The target is a bacterial protein of the C_GCAxxG_C_C family, or possibly one domain of it. The site combines a helical surface with neighboring loops and is rich in charged side chains, with hydrophobic patches among them. The binder is an antibody Fv.

Target sequence: MESKIREAVDKKISGKYNCAQAVACSYADVVQSDEDALYNAAAAFGAGMGCMEGTCGAIVGAGIVLGLKYKDKARAMKALKQVLLAFKQRNGCTICKQLKGLETKKVVRECNDCVADAAEFLENVLTAE

Starting Fv: VH: DVQLQESGPSLVKPSQTLSLTCSVTGDSITSGSWSWIRKFPGNRLEYMGFVGRYGYTYYNPSLKSRISITRDTSKNQYYLDLNSVTTEDTATYYCANNQLDYWGQGTLVTVSA VL: DIVLTQSPATLSVTPGNSVSLSCRASQSVFQLLHWYQQKSHESPRLLIKYADSLESGIPSRFSGSGSGTDFTLSINSVETEDFGMYFCQQSLSEPYTFGGGTKLEIK

Structure prediction before any mutation:
């Protein structure tokens, strides 16, 4: 599988994709899905579900990819757990407002780095087979 | 404790490239994102762009294709190149971490024929 | 781009009096709004981060408030060292943007 990490970060940086869209849309060919469908399916999950209280959108985008790849809820959930736990191990938290520093008053992980991290952990799970 | 210091020429002729270096001490440039900001005469601040911890770059669309930000991780330095300058690029240039809580001292660059 | 509008542009004050500076965003930035002081020939100095959190080493006479689109920097009992420029800055989305500034000057 060709790595899509740089593509995901470039999408986020362009301002045309939120974190969830950036990750999900970068793997459209991997899951054989229409990019417009992924774009719309992921749209609501940016900025911690629009209020910063939700899970990082990049992790949600990885979940959309895993669901479409495996088409099996048990397998997809197990795989996303691995992504989320790896993300938490590296960054200490997974919630948008915590990552952006609203609680600690210091940025924990920048959004663009969160996209890169989620894409990396997604690829690790996808290639471990 | 992070410290940043700008260096480069203070005078650049129109149509040339403005090139600046930021030296970072107290942290590795691979551990974060690093930005350039400029302040025009008249006290207007403009965020120019950044280079990220993984080497990705963001450039303010207002600068179009004239800007390039690069880094050398072995020297712990990052760089600004601004092409085809005009007198309107006369400003004080700052390097800073991307959270903008650590700033260099600033360097005035004058673009004059 | 998210536009930050600061008012007033200039504020003249006698030392010992208190002032408030306004920053308004063109869209909600939640609490991702920060305040800087810049004196002549110096770099910007972070005063308040995340709308209301005082940066380490900044005097307690400075305070910030607001969320969403309307933000205020307050200086209680202005001292002569407080004169200079004040900028707000948003960190919600790139490009990060600054307000046009408020000049605090002696009356």
């Amino acid at each position: 599988m060709e790595s899509k990490i740089r593509e995901a970060v470039d999408k986020k940086i362009s301002g045309k994709y939120n974190c969830a869209q950036a990750v999900a849309c970068s793997y459209a060919d991997v899951v054989q899905s229409d990019e417009d469908a992924l774009y719309n399916a992921a749209a609501a999950f940016g900025a911690g579900m629009g209020c910063m209280e939700g899970t990082c959108g990049a992790i949600v985008g990885a979940g959309i990819v895993l669901g479409l790849k495996y088409k099996d809820k048990a397998r997809a959930m197990k795989a996303l757990k691995q992504v989320l736990l790896a993300f938490k191990q590296r960054n200490g938290c997974t919630i948008c407002k915590q990552l952006k520093g609203l609680e600690t008053k210091k940025v924990v992980r920048e959004c663009n780095d969160c996209v890169a991290d989620a894409a990396e952990f997604l690829e690790n799970v996808l290639t471990a087979e | 404790d992070v410290q940043l210091q700008e260096s480069g020429p203070s005078l650049v002729k129109p149509s040339q490239t403005l090139s600046l270096t930021c030296s970072v001490t107290g942290d590795s440039i691979t551990s974060g994102s690093w930005s350039w900001i400029r302040k025009f005469p008249g006290n207007r601040l403009e965020y120019m762009g950044f280079v990220g911890r993984y080497g990705y770059t963001y450039y303010n669309p207002s600068l179009k294709s004239r800007i390039s930000i690069t880094r050398d991780t072995s020297k712990n330095q990052y760089y600004l190149d601004l092409n085809s300058v005009t007198t309107e690029d006369t400003a004080t240039y700052y390097c800073a971490n991307n959270q903008l809580d650590y700033w260099g001292q600033g360097t005035l660059v004058t673009v004059s024929a | 781009d998210i536009v930050l509008t600061q008012s007033p542009a200039t504020l003249s004050v006698t030392p010992g009096n208190s002032v408030s500076l306004s920053c308004r965003a063109s869209q909600s930035v939640f609490q991702l709004l920060h305040w800087y002081q810049q004196k002549s020939h110096e770099s910007p100095r972070l005063l308040i981060k995340y709308a209301d959190s005082l940066e380490s080493g900044i005097p307690s006479r400075f305070s910030g408030s607001g969320s969403g689109t309307d933000f205020t920097l307050s200086i209680n009992s202005v001292e002569t060292e407080d004169f200079g420029m004040y900028f707000c800055q948003q960190s919600l989305s790139e490009p990060y943007t600054f307000g046009g500034g408020t000049k605090l000057e002696i009356k």

Heavy- and light-chain residues carry the prefixes H: and L: and are numbered sequentially along each chain, while target residues have no prefix. Each variant is built on the parent sequence, the best design so far, and compared with it. All structures and outcomes here are computed predictions, with no laboratory test behind them.

## Variant 1: H:Tyr54Asp + H:Tyr56Leu

Both tyrosines sit in CDR-H2. H:Tyr54 hydrogen-bonds to Arg109 and Asp117 and rests against Asp113 and Ala116, while H:Tyr56 covers Arg6 and Val9. Predicted binding is greatly reduced, and the complex cannot be placed reliably. Losing two rings while adding a carboxylate near the target's aspartates is a plausible cause, though the mutations are not separated here.

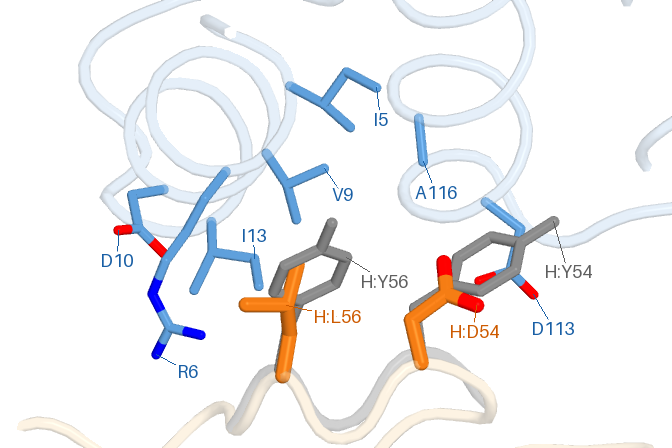
H:Tyr54Asp and H:Tyr56Leu laid onto the parent's pose near Arg6, Val9, Asp113 and Ala116, with old side chains gray, new ones orange and target residues blue. Dashes in these pictures mark polar contacts in a single prediction; a bond that most other predictions lack is treated as absent in the text.

## Variant 2: H:Tyr58His + H:Asn98Gln

H:Tyr58 in CDR-H2 leans on Ile13, and H:Asn98 in CDR-H3 hydrogen-bonds to Glu110. The variant comes out behind in the prediction. Histidine still reaches Ile13, but glutamine touches Glu110 without the hydrogen bond. The longer amide may fit poorly, although the histidine could also contribute.

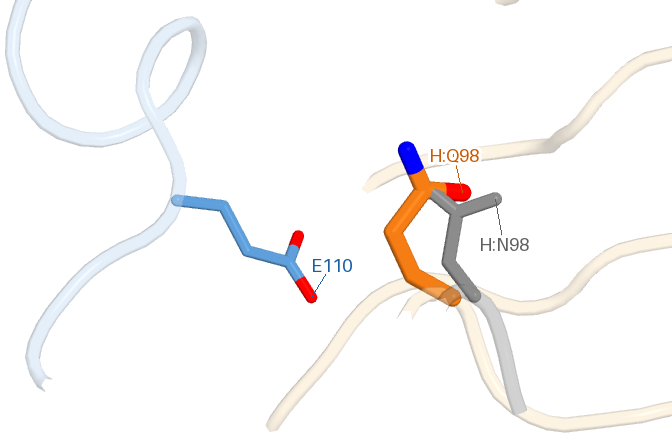
H:Asn98Gln beside Glu110.

## Variant 3: L:Glu94Asp

L:Glu94 in CDR-L3 hydrogen-bonds to Asn112. With aspartate, predicted binding is essentially unchanged, and the parent sequence stays. The shorter side chain only grazes Asn112, suggesting that this bond adds little.

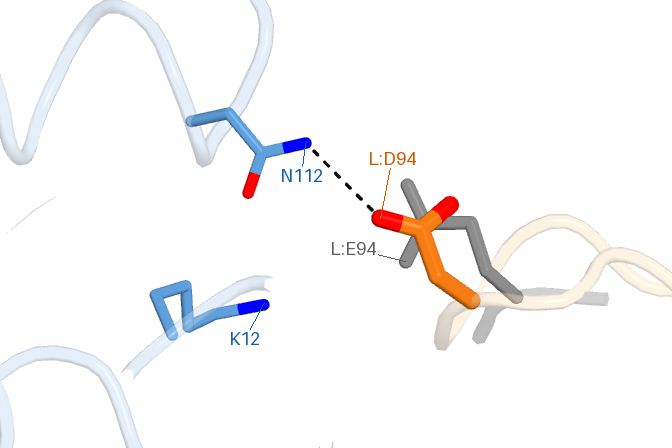
L:Glu94Asp near Lys12 and Asn112.

## Variant 4: H:Tyr56Leu

This time the ring over Arg6 and Val9 is replaced alone. Predicted affinity falls sharply. Leucine keeps both neighbors, but H:Tyr54 loses contact with Asp113. A flat ring probably covers this helical surface, and supports the nearby tyrosine, better than a branched side chain does.

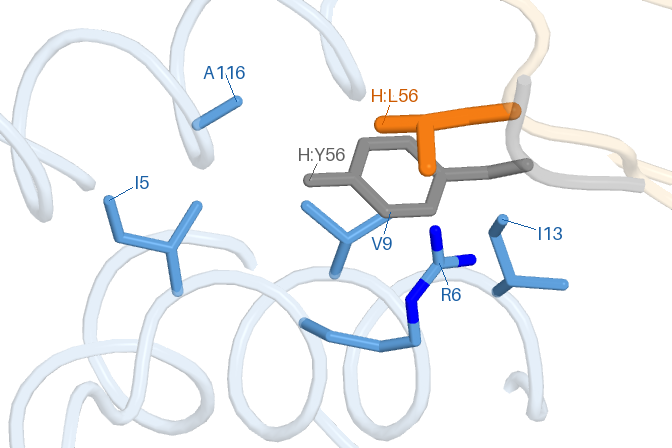
H:Tyr56Leu among Ile5, Arg6, Val9 and Ile13.

## Variant 5: H:Thr57Phe + H:Gln99Tyr

H:Thr57 in CDR-H2 just brushes Ile13. H:Gln99 in CDR-H3 lies against Val107 and hydrogen-bonds to Glu110. Predicted binding is reduced. Phenylalanine only skims Arg6 and Ile13, while tyrosine keeps Val107 but gives up the bond to Glu110. H:Arg53 also loses its packing with Arg109, and H:Tyr54 with Asp113, so the added bulk may shift CDR-H2.

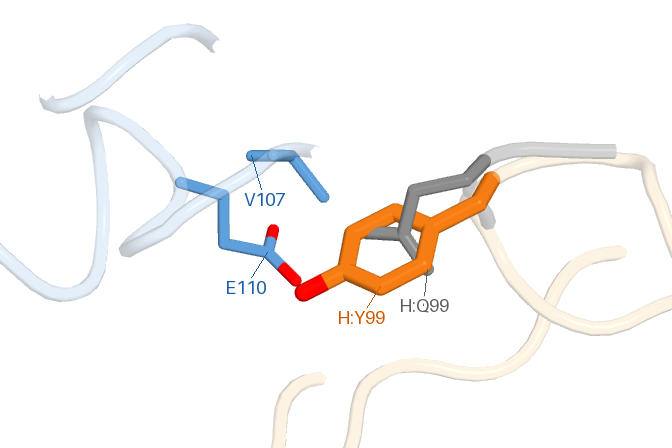
H:Gln99Tyr with Val107 and Glu110.

## Variant 6: H:Arg53Tyr

H:Arg53 in CDR-H2 forms a salt bridge with Asp113 but also lies against the like-charged Arg109. The tyrosine variant comes out far behind in the prediction. It touches Asp113 without pairing with its charge, and a separate salt bridge from L:Asp52 to Lys105 disappears too. The arginine's attraction to Asp113 appears to outweigh any repulsion from Arg109.

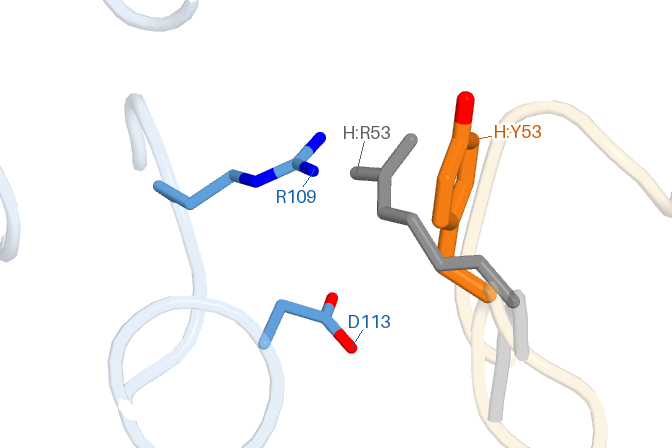
H:Arg53Tyr next to Arg109 and Asp113.

## Variant 7: H:Tyr56Ile + L:Tyr50Phe

H:Tyr56 covers Arg6 and Val9. L:Tyr50 in CDR-L2 lies along Gly101, Leu102 and Lys105 and hydrogen-bonds to the Lys100 backbone. Predicted affinity falls. Isoleucine retains the helix contacts, and phenylalanine keeps the loop contacts and adds Lys106, but has no hydroxyl to bond to Lys100. Either the lost heavy-chain ring or the lost light-chain hydroxyl could be responsible.

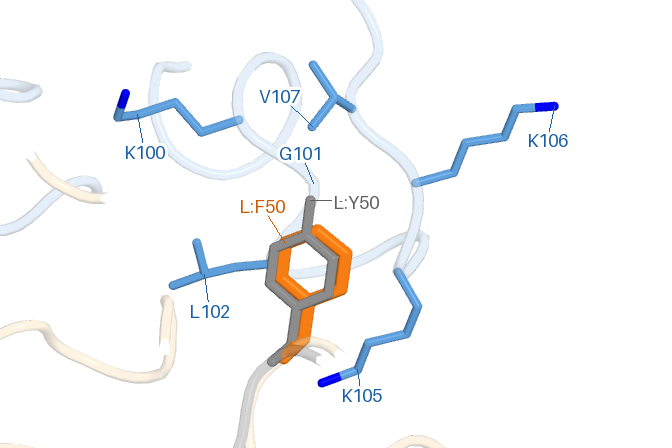
L:Tyr50Phe along the loop residues Lys100, Gly101, Leu102 and Lys105.

## Variant 8: H:Asp101Glu + L:Ser93Gln

Neither H:Asp101 in CDR-H3 nor L:Ser93 in CDR-L3 touches the target consistently. Predicted binding holds about level, so the parent sequence is kept. The longer side chains find no lasting partner either, which likely explains the indifference.

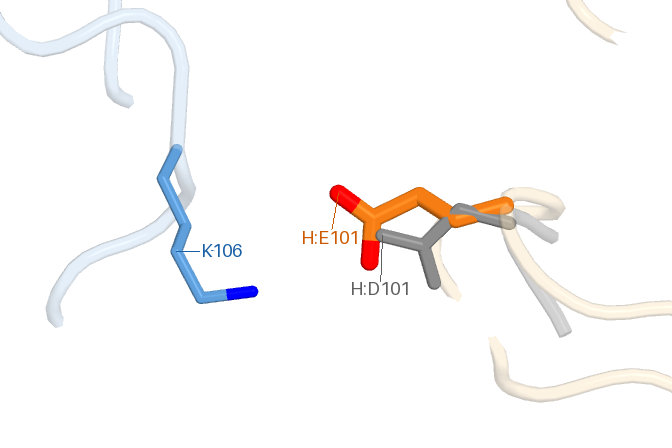
H:Asp101Glu with Lys106.

## Variant 9: L:Tyr50Lys

This mutation replaces the ring that lines the target loop and bonds to the Lys100 backbone. Predicted binding is strongly reduced. Lysine still follows Gly101, Leu102 and Lys105, a backbone hydrogen bond to Lys105 appears, and L:Phe30 in CDR-L1 gains contact with Gly50. However, the Lys100 bond is gone, and a flexible positive side chain probably suits this lysine-rich loop poorly.

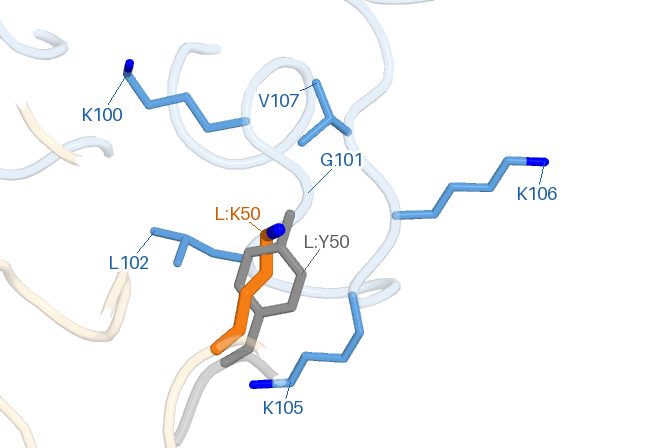
L:Tyr50Lys beside Lys100, Leu102, Lys105 and Lys106.

## Variant 10: H:Ser33Gly + H:Thr57Pro

H:Ser33 in CDR-H1 hydrogen-bonds to Glu110, and H:Thr57 sits at the margin of Ile13. Predicted binding is improved, and this variant becomes the parent sequence. Neither new residue does more than graze its neighbor, but H:Tyr54 now also packs against Asp117, and H:Asn98 against Glu110. Glycine may make room for a closer fit, and proline may stiffen CDR-H2, but their contributions cannot be told apart.

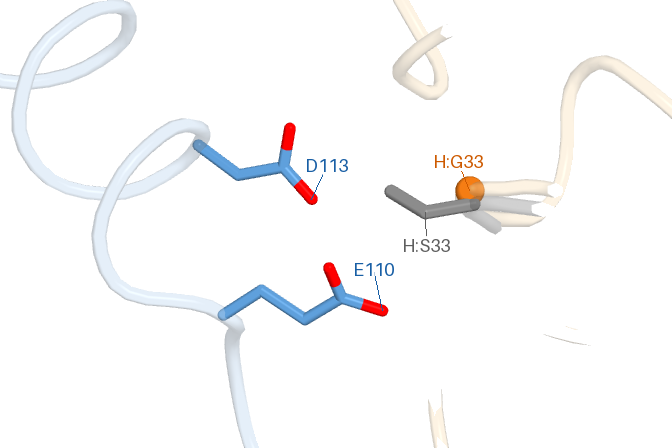
H:Ser33Gly near Glu110 and Asp113.

## Variant 11: H:Asn98Arg + L:Ser53Thr

H:Asn98 touches and hydrogen-bonds to Glu110, while L:Ser53 in CDR-L2 rests on Lys105. Predicted affinity hardly moves, and neither mutation is kept. Arginine makes a salt bridge with Glu110 and a hydrogen bond to Asn112, and threonine stays on Lys105. Meanwhile L:Leu32 in CDR-L1 loses Lys100 and the L:Asp52 salt bridge with Lys105 breaks, so gains and losses may cancel.

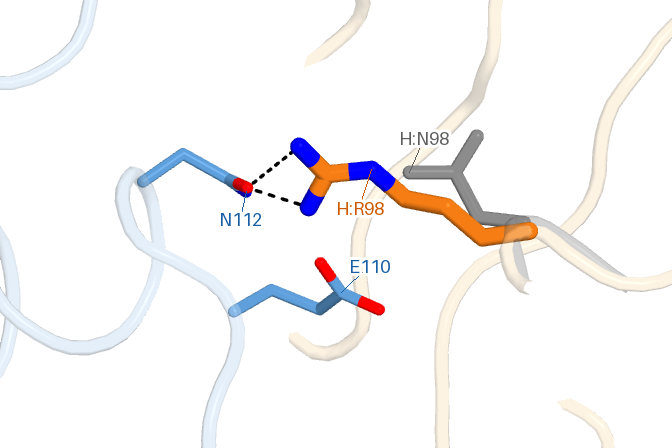
H:Asn98Arg with Glu110 and Asn112.

## Variant 12: L:Gln31Phe

L:Gln31 in CDR-L1 makes only glancing contact with Leu102 and Lys105. With phenylalanine, predicted affinity falls steeply, and no dependable binding geometry emerges. The ring may crowd the target loop, but the glutamine's faint contacts do not explain so large a loss.

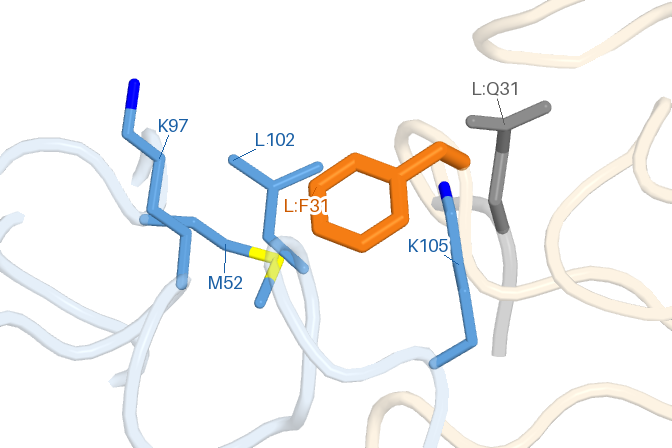
L:Gln31Phe near Met52, Leu102 and Lys105 of the target.

## Variant 13: H:Phe50Leu

H:Phe50 in CDR-H2 presses against Asn112. The leucine variant comes out ahead in the prediction and is carried forward as the parent sequence. Leucine has only fleeting contact with Glu110, while L:Glu94 regains its hydrogen bond to Asn112. Since that bond seemed to matter little in variant 3, relief of crowding beside a polar residue may be the better explanation.

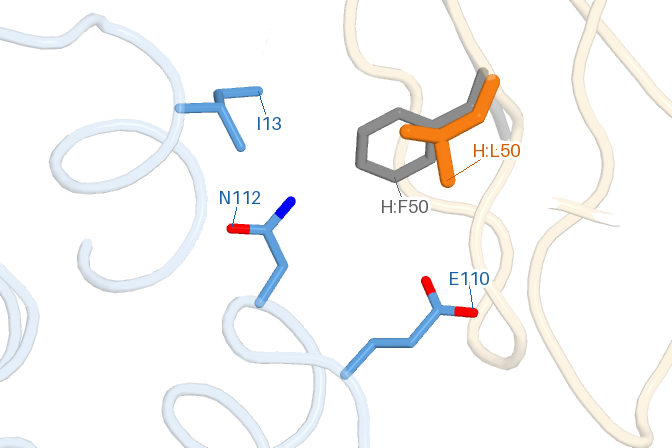
H:Phe50Leu with Ile13, Glu110 and Asn112.

## Variant 14: H:Leu50Lys + H:Tyr54Phe

H:Leu50 lies just within reach of Glu110. H:Tyr54 bonds to Arg109 and Asp117 and covers Asp113 and Ala116. Predicted binding is severely reduced, and the Fv has no convincing placement on the target. Phenylalanine lacks the hydrogen-bonding hydroxyl, and lysine may bury a charge, so either could be the cause.

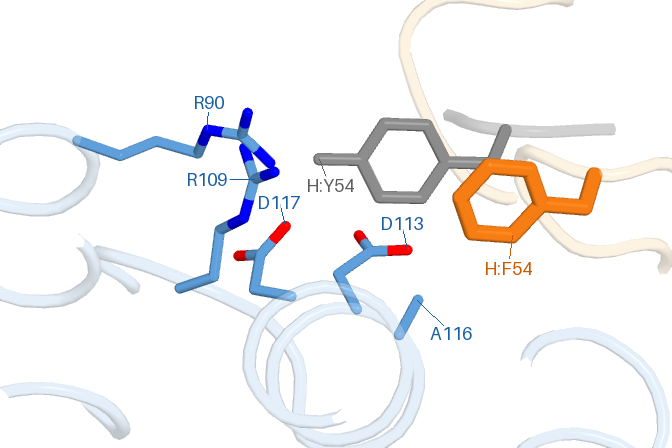
H:Tyr54Phe among Arg109, Asp113, Ala116 and Asp117.

## Variant 15: H:Gly33Tyr + H:Gln99Tyr

H:Gly33 is barely in contact with Glu110, whereas H:Gln99 bonds to it and rests on Val107. This pair comes out well behind in the prediction. H:Tyr33 contacts Glu110 and bonds to Asp113, and H:Tyr99 reaches Lys106 and bonds to the Val107 backbone instead of Glu110. In CDR-L3, L:Tyr96 bonds to Glu110, and L:Glu94 pairs with Lys12 but nears the like-charged Glu110.

Despite the new bonds, H:Arg53 loses its packing with Arg109 and Asp113, and H:Tyr54 with Asp117. The added rings probably displace a better arrangement.

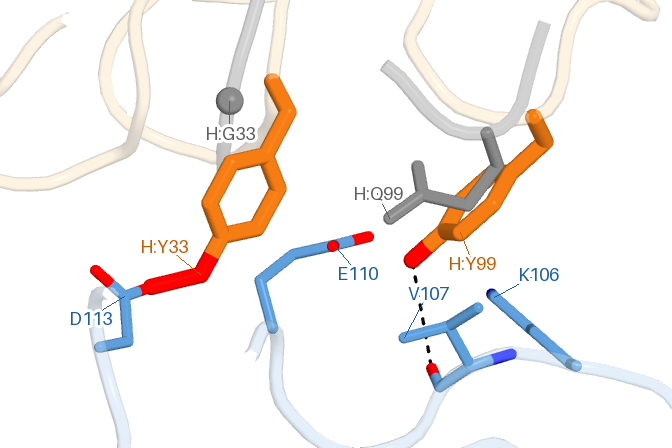
H:Gly33Tyr and H:Gln99Tyr with Lys106, Val107, Glu110 and Asp113.

## Variant 16: H:Arg53Leu

The arginine that pairs with Asp113 beside Arg109 is now exchanged for an aliphatic residue. Predicted affinity falls. Leucine touches Asp113 without a salt bridge, and L:Glu94 loses its bond to Asn112. Together with the tyrosine result, this suggests that the positive charge matters here.

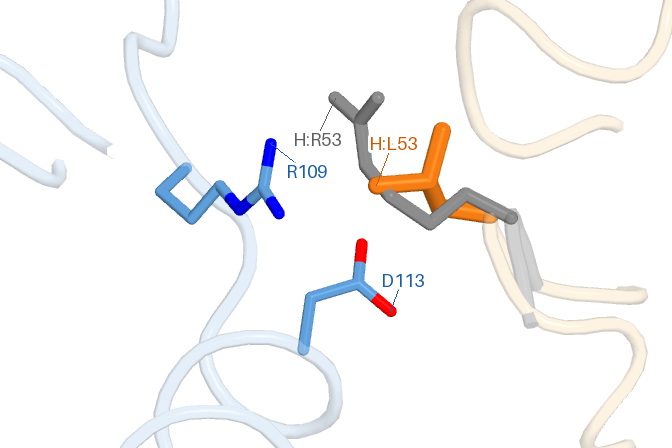
H:Arg53Leu beside Arg109 and Asp113.

## Variant 17: H:Gly33Gln + L:Tyr50Glu

H:Gly33 skirts Glu110. L:Tyr50 lines the target loop, by now bonding to the backbones of both Lys100 and Val107. Predicted binding is greatly reduced. Glutamine bonds to Glu110 and touches Asp113, but H:Tyr54 loses its packing with Asp113 and Asp117, and H:Asn98 with Glu110.

Glutamate retains only Lys105, with a backbone hydrogen bond, while L:Phe30 picks up Gly50 and the framework residue L:Lys49 picks up Lys105. Crowding at H:33 and loss of the ring at L:50 are both plausible causes.

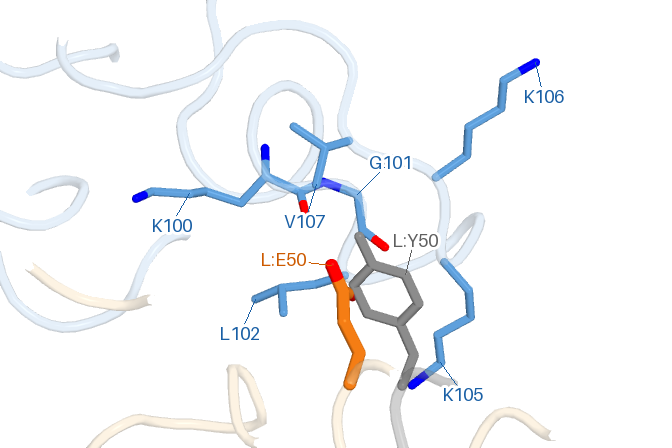
L:Tyr50Glu by Lys100, Gly101, Leu102, Lys105 and Val107.

## The resulting Fv

The best design overall is variant 13, carrying H:Ser33Gly + H:Phe50Leu + H:Thr57Pro. Its predicted binding is improved over the start, and its interface is modelled with confidence.

Final Fv: VH: DVQLQESGPSLVKPSQTLSLTCSVTGDSITSGGWSWIRKFPGNRLEYMGLVGRYGYPYYNPSLKSRISITRDTSKNQYYLDLNSVTTEDTATYYCANNQLDYWGQGTLVTVSA VL: DIVLTQSPATLSVTPGNSVSLSCRASQSVFQLLHWYQQKSHESPRLLIKYADSLESGIPSRFSGSGSGTDFTLSINSVETEDFGMYFCQQSLSEPYTFGGGTKLEIK

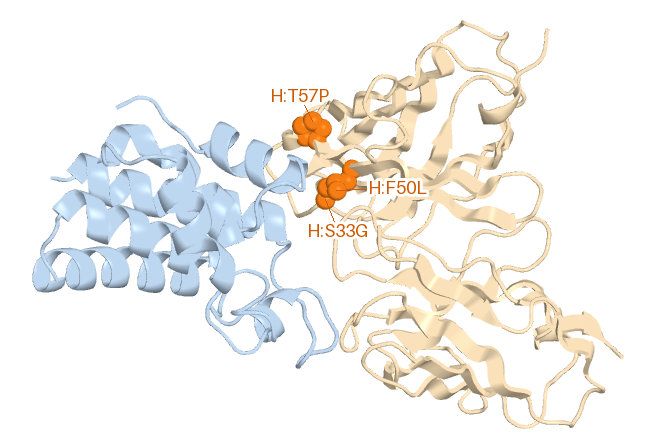
The whole final complex, with the target pale blue, the binder pale orange and side chains that differ from the start as orange spheres.

## What the predictions favor

On the helices, the predictions favor a positive H:Arg53 opposite Asp113, an aromatic H:Tyr56 over Arg6 and Val9, and H:Tyr54 bonding to Arg109 and Asp117. On the loops, they favor hydrogen-bond donors for Glu110, supplied by H:Asn98 and H:Gln99, and the ring and hydroxyl of L:Tyr50 along Lys100 to Val107. The evidence for H:54, H:98 and H:99 comes only from paired mutations. L:Phe30 and L:Leu32 provide hydrophobic cover around the target's Met52, though neither is varied.

Around these anchors, the predictions favor leaving room, with leucine rather than phenylalanine at H:50 and glycine at H:33 together with proline at H:57. They argue against neutralizing H:53, replacing H:Tyr56 with an aliphatic residue, putting a charge at L:50, and adding bulk at L:31 or, less certainly, H:33 and H:99. On this target, extra contacts do not appear to help when they disturb the existing anchors.